# Antibody Fv variants against a PilZ domain-containing protein

The target was a PilZ domain-containing protein from Gammaproteobacteria.

Target sequence: MKDFDDKRDFYRMMLNSEVIVTVIDDEVNSQLSATCRDLSATGMAFEIEHPLAISTHVKVRVDSASSQIQALDIRGRVVRIEEESKNCYLIGITIEEID

Starting Fv, numbered sequentially along each chain: VH: QVQLVQSGAEVKKPGSSVKVSCKASGGSKGVYVIGWVRQAPGQGLEWVGSVMLYTGLTNYARKFQGRVTITADKSSNIAYMELTSLRFEDTAVYYCARIALRQPYPGSKPVNLILGVWGQGTTVTVSS VL: QSALTQPPSASGSPGQSVTISCTGTYNDIGDYDSVSWYQQHAGKVPKLMIFEVTKRPSGVPDRFSGSKSGNTASLTVSGLQAEDEADYYCSSNTGDSNSVVFGGGTKLTVL

Backbone model:
């Protein structure tokens, strides 16, 4: 398996895909739909309808059933937020763990 | 764990105002929504409104529009509920709650509001 | 929007099952899975028991279960125990306003 080409294919599959963002907080965590806009080995950006504060700990899961990465959970921490318009926020996270 | 600690009991005269505080500690600060629910003696639960701590965006129950102001101090993680022009029927326990936001499908409406963690309550008594 | 309707009381003997109903409109209940249930013992703060119709938070025993059919959600308490004696409130989101609406509450008595 994995060489450089497979990682690039993975990043392409994730771009513009729908993801589920879980805010790790309490036993009833907020869970919101988002769209992946950028992904690298160390970071991810996604668009979401609600703001997430800097330092928020999140888990991001791919919502697509057609991907061989369907069991993949990305854990990270919010480091950037930009309001693009009403109810549209671009969130950047550092990736801490991929399962 | 998220914990919510509310300000102490208040005794107020009709026509005055009350401002109740709710300090959140622990847990994530992400989508951090504080809701307010009141309960008159021997009565059920009644929604007052909410505030998103990060943005200050509010939502008020129609019954309280014009009399309630809910605010947030993001730097201290404190939400406030102020109710003006108090009446005898405003006598109640006022609870704050941490709300989890759940959007079950992309683009779905409305977002589910789940009151997962509750403050201890603040008794407000309106009396002559 | 509309209030959610609950029976004012319910009762059962230890070990039995009791079901509490919560009836609303299509926009309150039938349309989507936004129903929660809260337990409140006398003089205590409410506690979340069920969310999204059927889901239990961590620490809530599985003898508490939820369901819905049409515009009616239900909370079932099986294996009834004395400590289950409390008031139970359903809630839902109002469809258009991102507000919460509560039912009137049901006092559950354990006989």
């Amino acid at each position: 398996m994995k060489d450089f080409d497979d990682k690039r294919d993975f990043y392409r599959m994730m771009l513009n895909s729908e993801v589920i963002v879980t805010v790790i907080d309490d036993e009833v965590n907020s869970q919101l739909s988002a769209t992946c806009r950028d992904l690298s080995a160390t970071g991810m950006a996604f668009e979401i309808e609600h703001p997430l504060a800097i330092s928020t700990h999140v888990k991001v899961r791919v919502d697509s059933a057609s991907s061989q990465i369907q069991a993949l959970d990305i854990r990270g921490r919010v480091v950037r937020i930009e309001e693009e318009s009403k109810n549209c926020y671009l969130i950047g996270i550092t990736i801490e763990e991929i399962d | 764990q998220v914990q919510l600690v509310q300000s102490g009991a208040e005794v107020k005269k009709p026509g005055s105002s009350v401002k109740v505080s709710c300090k959140a500690s622990g847990g994530s600060k992400g989508v951090y929504v504080i809701g307010w629910v009141r309960q008159a003696p021997g009565q059920g639960l009644e929604w007052v409104g909410s505030v998103m701590l990060y943005t200050g965006l509010t939502n008020y129950a129609r019954k309280f529009q014009g009399r309630v102001t809910i605010t947030a101090d993001k730097s201290s993680n404190i939400a406030y509920m102020e109710l003006t022009s108090l009446r005898f029927e405003d006598t109640a326990v006022y609870y704050c709650a941490r709300i989890a936001l759940r959007q079950p499908y992309p683009g779905s409406k409305p977002v589910n509001l789940i009151l997962g963690v509750w403050g201890q309550g603040t008794t407000v008594t309106v009396s002559s | 929007q509309s209030a959610l309707t609950q029976p004012p009381s319910a009762s059962g003997s230890p070990g039995q099952s009791v079901t509490i109903s919560c009836t609303g409109t299509y926009n309150d209940i039938g349309d989507y899975d936004s129903v929660s249930w809260y337990q409140q013992h006398a003089g205590k703060v409410p506690k979340l028991m069920i969310f999204e119709v059927t889901k239990r938070p961590s620490g809530v025993p599985d003898r508490f279960s939820g369901s819905k059919s049409g515009n009616t959600a239900s909370l079932t308490v099986s294996g009834l125990q004395a400590e289950d004696e409390a008031d139970y409130y359903c809630s839902s989101n109002t469809g258009d306003s991102n507000s919460v609406v509560f039912g009137g509450g049901t006092k559950l008595t354990v006989l």

All structures and binding effects here were computed, and none was measured.

## The heavy-chain loops and target residues 25–56

The first variant changed VH tyrosine 54 to leucine and VH alanine 100 to asparagine. The tyrosine had rested on target Ala53 and Ile81, the alanine on target Val28. The result was a predicted gain, and this became the incumbent. Leu54 covered target Pro51, Leu52 and Ala53, while Asn100 kept Val28 and hydrogen-bonded to target Asp26, Glu27 and Ser30. A compact hydrophobe and an amide plausibly suited these surfaces, though their effects could not be separated.

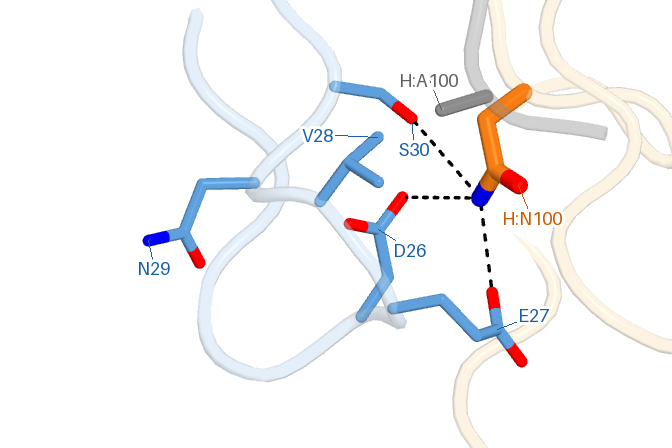
VH alanine 100 to asparagine beside target residues 26–30, with the old side chain gray, the new one orange and the target blue. Throughout, dashed lines are the polar contacts of just the one model drawn; only those that persist from model to model count as bonds in the text.

Next came VH glycine 30 to aspartate with VH asparagine 100 to arginine. Gly30 had made backbone hydrogen bonds to target Ala53 and Thr56, and Asn100 had held the acidic loop around target Asp26. A large predicted loss followed, with no reliable binding mode. Arginine may have been too long despite its complementary charge, or aspartate may have disturbed the glycine's backbone geometry.

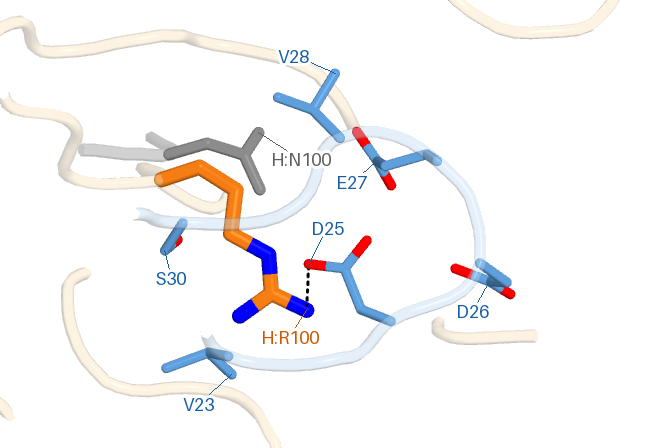
VH asparagine 100 to arginine near target Asp25, Asp26, Glu27 and Ser30.

VH leucine 101 to serine was paired with VH glutamine 103 to leucine. Both originals had bonded backbone to backbone with target Gln31; Leu101 also touched target His50, and Gln103 target Leu32 and Ser33. This was predicted to be very harmful, and the Fv could not be placed with confidence. The side chains probably helped position the backbone pairing.

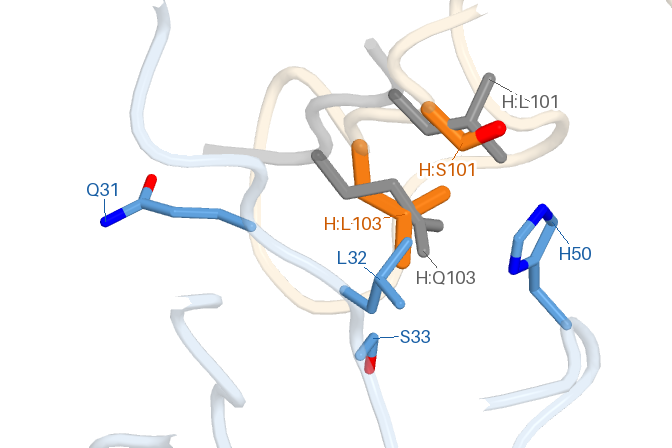
VH leucine 101 to serine and glutamine 103 to leucine, with target Gln31, Leu32, Ser33 and His50.

Another variant took VH lysine 29 to threonine and VH tyrosine 105 to lysine. Lys29 had lain against target Ala53, while Tyr105 only grazed target Ile20. The pair gave a predicted loss. Thr29 just brushed target Thr56, Lys105 found no lasting partner, and the salt bridge from VH Lys109 to target Glu49 disappeared. Threonine may have been too short to replace lysine's packing.

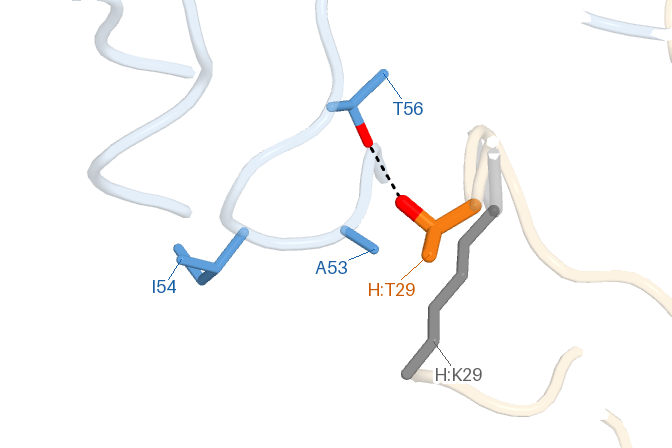
VH lysine 29 to threonine near target Ala53, Ile54 and Thr56.

VH glycine 107 to glutamate came with VL proline 57 to tryptophan. The glycine's backbone had bonded to target Ser33, and the proline had skimmed target Glu27. The predicted loss was large, leaving no dependable model of the complex. Added bulk, or negative charge near target Glu18, could have been responsible.

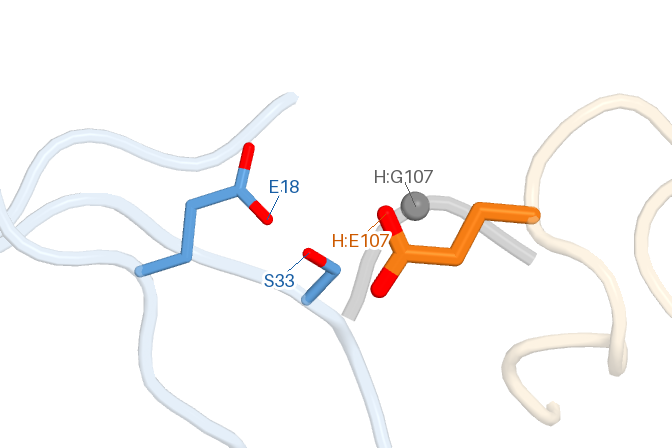
VH glycine 107 to glutamate, laid onto the earlier design's pose, with target Glu18 and Ser33.

On its own, VH valine 117 to leucine altered a residue that sat against target Glu27. It was predicted to be harmful. Leucine kept that contact, but VH Lys29 left target Ala53 and VH Met52 left target His50, suggesting that the longer side chain shifted the Fv.

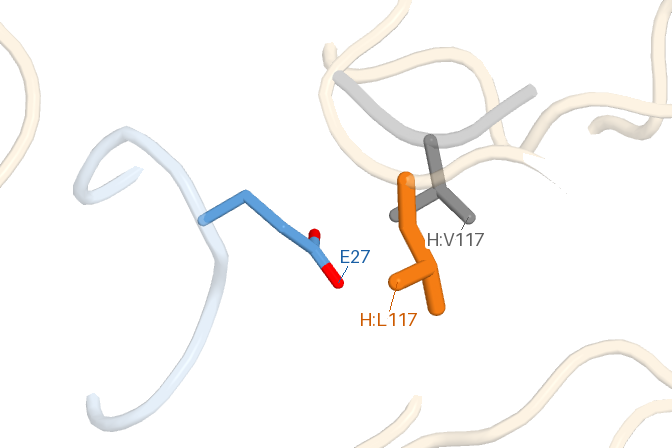
VH valine 117 to leucine beside target Glu27.

VH glycine 30 to histidine and VH leucine 101 to tyrosine replaced the backbone link to target Ala53 and Thr56 and the side chain resting on target His50. Together they brought a large predicted loss. Tyr101 retained the Gln31 pairing and reached target Leu32, but His30 merely leaned on Thr56. Losing the glycine's hydrogen bonds may have outweighed the extra packing.

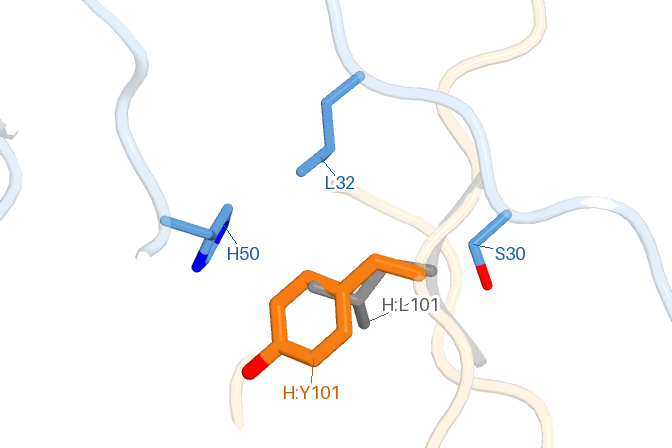
VH leucine 101 to tyrosine among target Ser30, Leu32 and His50.

## The contacts at target Pro51 and Val28

VH leucine 54 to phenylalanine was combined with VL phenylalanine 51 to isoleucine. The leucine had covered target Pro51 through Ala53, and the framework phenylalanine target Val28. A predicted loss resulted. Phe54 kept only Ala53, Ile51 scarcely reached Val28, and VH Arg98 and Asn100 let go of target Glu27. Shape evidently mattered as well as hydrophobicity.

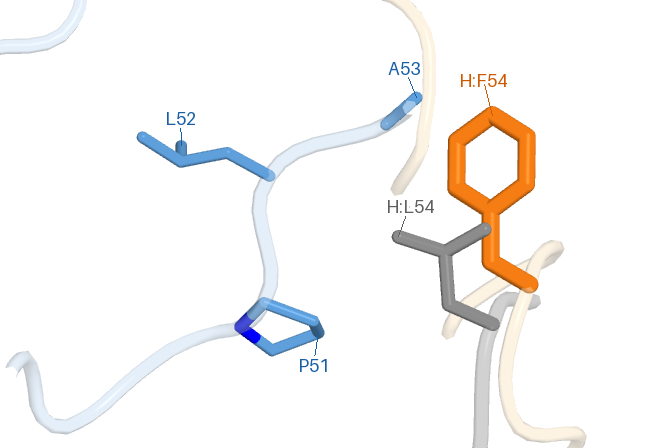
VH leucine 54 to phenylalanine against target Pro51, Leu52 and Ala53.

The same contacts were probed by VH leucine 54 to proline with VL phenylalanine 51 to alanine. This variant was predicted to be severely harmful and yielded no trustworthy placement. Both mutations removed nonpolar surface, and proline may also have distorted CDR-H2.

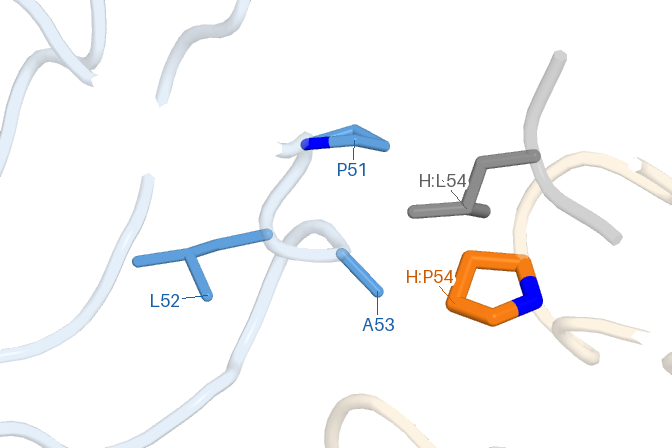
VH leucine 54 to proline near target Pro51, Leu52 and Ala53.

VH methionine 52 to glutamine changed a residue packed against target His50 and Pro51. It was predicted to be helpful and became the incumbent. Gln52 stayed on Pro51 and hydrogen-bonded to His50. An amide with methionine's reach probably suited this partly polar spot, even though VH Arg98 and Asn100 lost their bonds to target Glu27.

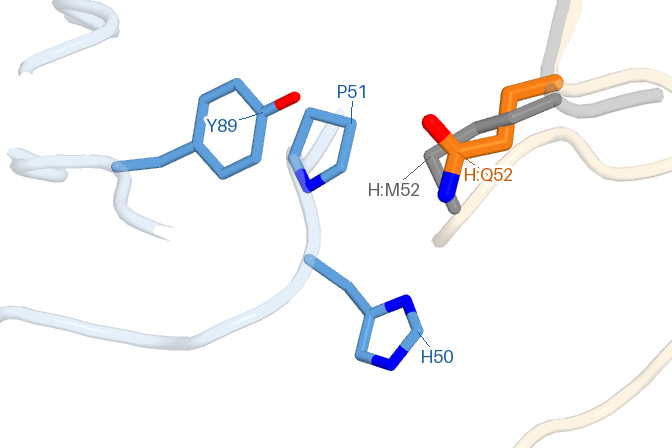
VH methionine 52 to glutamine with target His50, Pro51 and Tyr89.

## CDR-H3 and the neighboring loops

VH arginine 98 to tyrosine accompanied VH valine 111 to glutamine. Arg98 had formed a salt bridge with target Asp25, whereas Val111 lightly touched target Leu32 and His50. The outcome was a predicted loss. Tyr98 only grazed target Asp26, and Gln111 stayed marginal near Leu32 and Glu49. The missing charge pair was the likeliest cause.

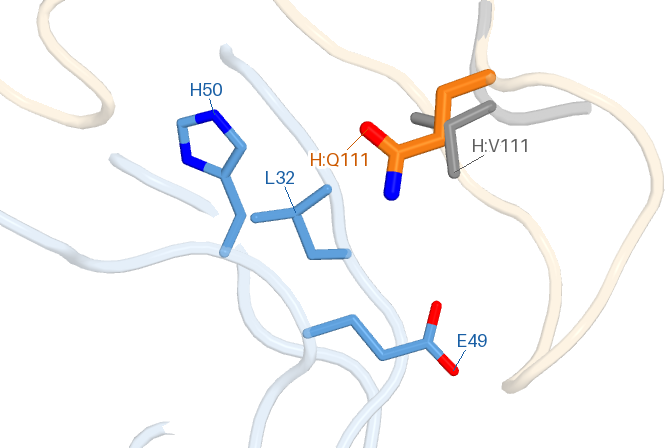
VH valine 111 to glutamine near target Leu32, Glu49 and His50.

VH leucine 54 to phenylalanine returned, now with VH glycine 107 to alanine. Leu54 had spanned target Pro51 through Ala53, and Gly107 had brushed target Glu18 and Ser33. The combination was predicted to be harmful. Ala107 touched the same residues, but Phe54 moved to target Pro51 and Ile81, and VH Gly30 lost its bond to Ala53. The ring may have displaced neighboring CDR-H1.

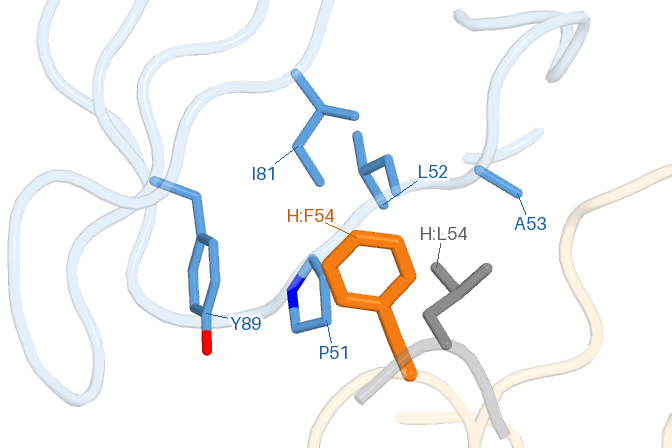
VH leucine 54 to phenylalanine with target Pro51, Leu52, Ala53 and Ile81.

VH glycine 30 to serine and VH leucine 101 to asparagine altered the backbone partner of target Ala53 and a packing partner of target His50. They produced a large predicted loss. Asn101 kept its backbone bonds and hydrogen-bonded to His50, while Ser30 abandoned Ala53 for target Asp25. The new polar contacts apparently could not compensate for a repositioned CDR-H1.

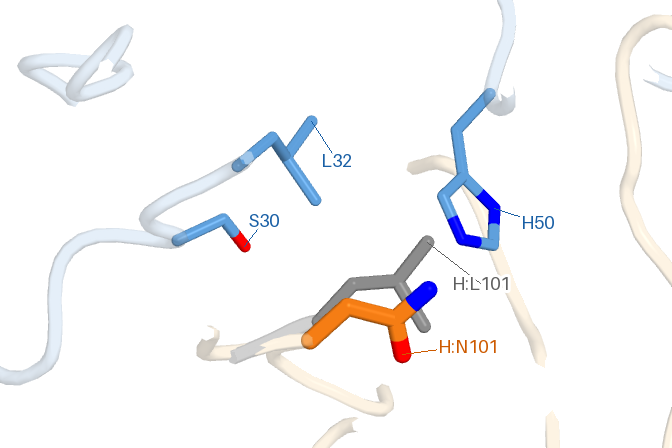
VH leucine 101 to asparagine among target Ser30, Leu32 and His50.

VH valine 33 to alanine trimmed a residue with no persistent target contact. Alone, it caused a large predicted loss. Alanine made no contact either, but VH Lys29 and Gly30 released target Ala53, and VH Gln52 released target Pro51. The valine probably supported these loops from within the Fv.

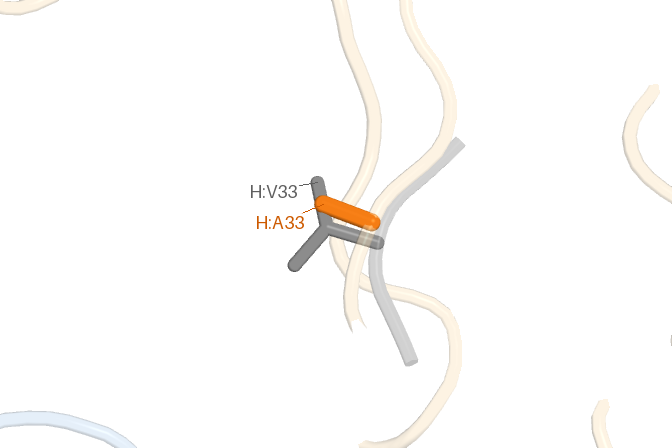
VH valine 33 to alanine, with no target residue close enough to be drawn.

VH valine 111 to phenylalanine was tried with VH glycine 116 to tyrosine. The valine had been on the fringe of target Leu32 and His50, and the glycine had no stable partner. A predicted gain made this the incumbent. Phe111 packed against Leu32, Tyr116 lay across target Asp26, Glu27 and Val28, and VH Lys109 regained its salt bridge to target Glu49. The rings likely filled unused space, though neither was tested alone.

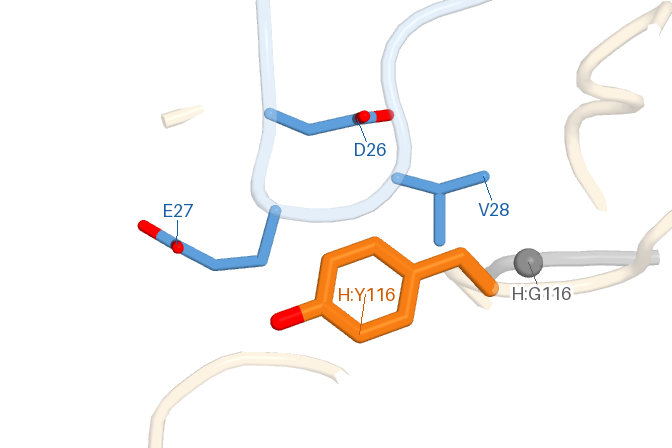
VH glycine 116 to tyrosine beside target Asp26, Glu27 and Val28.

## The CDR-H1 and CDR-H2 edge

VH leucine 54 to arginine replaced the side chain covering target Pro51, Leu52 and Ala53. The mutation was predicted to be harmful. Arg54 touched only target Ile81, suggesting that a long, charged side chain fitted the nonpolar patch poorly.

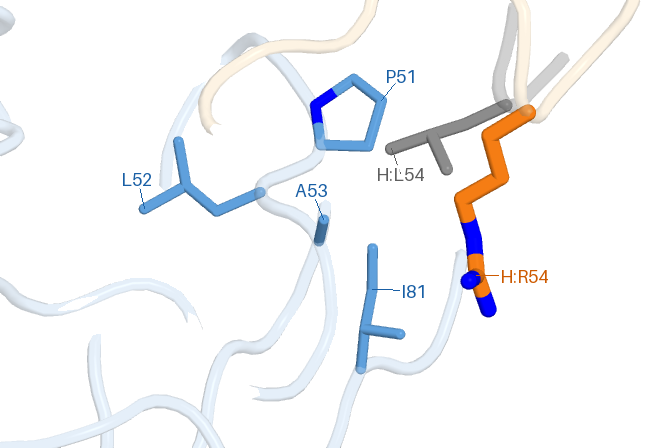
VH leucine 54 to arginine with target Pro51, Leu52, Ala53 and Ile81.

VH serine 28 to threonine was joined by VH leucine 54 to glycine. Ser28 had skimmed target Ile24 and Asp25, while Leu54 held that same patch. The predicted loss was large. Neither replacement kept a steady contact, and removing leucine's packing probably mattered most.

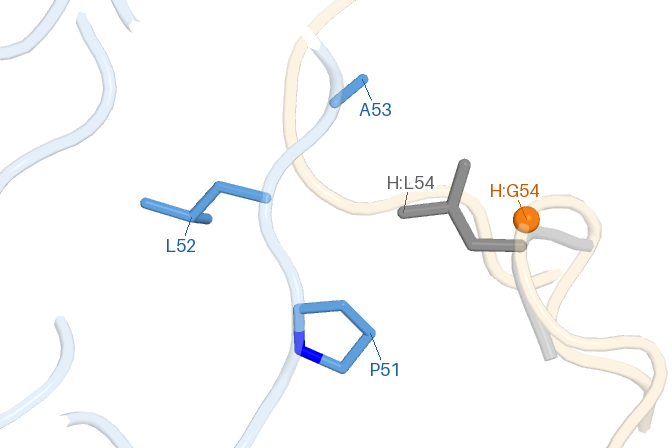
VH leucine 54 to glycine near target Pro51, Leu52 and Ala53.

## What the predictions favor at this interface

The best design carried VH tyrosine 54 to leucine, alanine 100 to asparagine, methionine 52 to glutamine, valine 111 to phenylalanine and glycine 116 to tyrosine. It showed a large predicted gain over the start, with a confidently modelled interface.

Its sequence was: VH: QVQLVQSGAEVKKPGSSVKVSCKASGGSKGVYVIGWVRQAPGQGLEWVGSVQLLTGLTNYARKFQGRVTITADKSSNIAYMELTSLRFEDTAVYYCARINLRQPYPGSKPFNLILYVWGQGTTVTVSS VL: QSALTQPPSASGSPGQSVTISCTGTYNDIGDYDSVSWYQQHAGKVPKLMIFEVTKRPSGVPDRFSGSKSGNTASLTVSGLQAEDEADYYCSSNTGDSNSVVFGGGTKLTVL

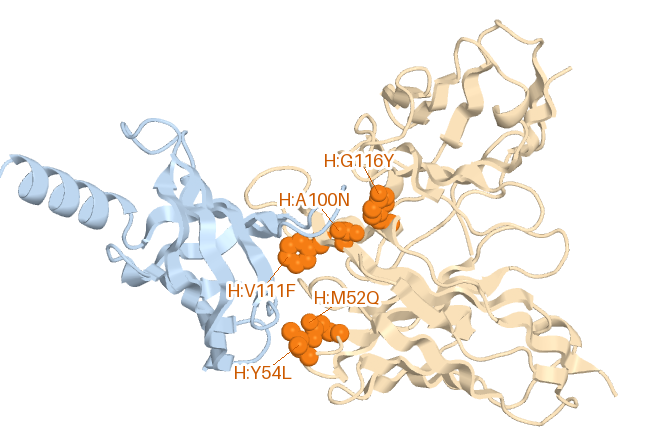
The whole final complex, with the target pale blue, the binder pale orange and side chains that differ from the start as orange spheres.

Along target Ser30 to Ser33, the predictions favored backbone bonding by VH Leu101 and Gln103, with Arg102 packing alongside and an aromatic at VH 111 against target Leu32. The acidic loop from target Asp25 to Val28 suited a positive charge at VH 98, a short amide at VH 100 and rings at VH 116 and VL 51. VH Lys109 paired with target Glu49.

Target His50 to Ala53 favored glutamine at VH 52, which in the final model packed there without its earlier hydrogen bond, plus leucine at VH 54 and glycine at VH 30.

The predictions argued against adding a side chain at VH 30, replacing VH Leu101, or putting aromatic, charged or very small residues at VH 54, although most of that evidence came from paired mutations. Single mutations also warned against shrinking VH Val33 or lengthening VH Val117, whose apparent role was to keep other contacts in place.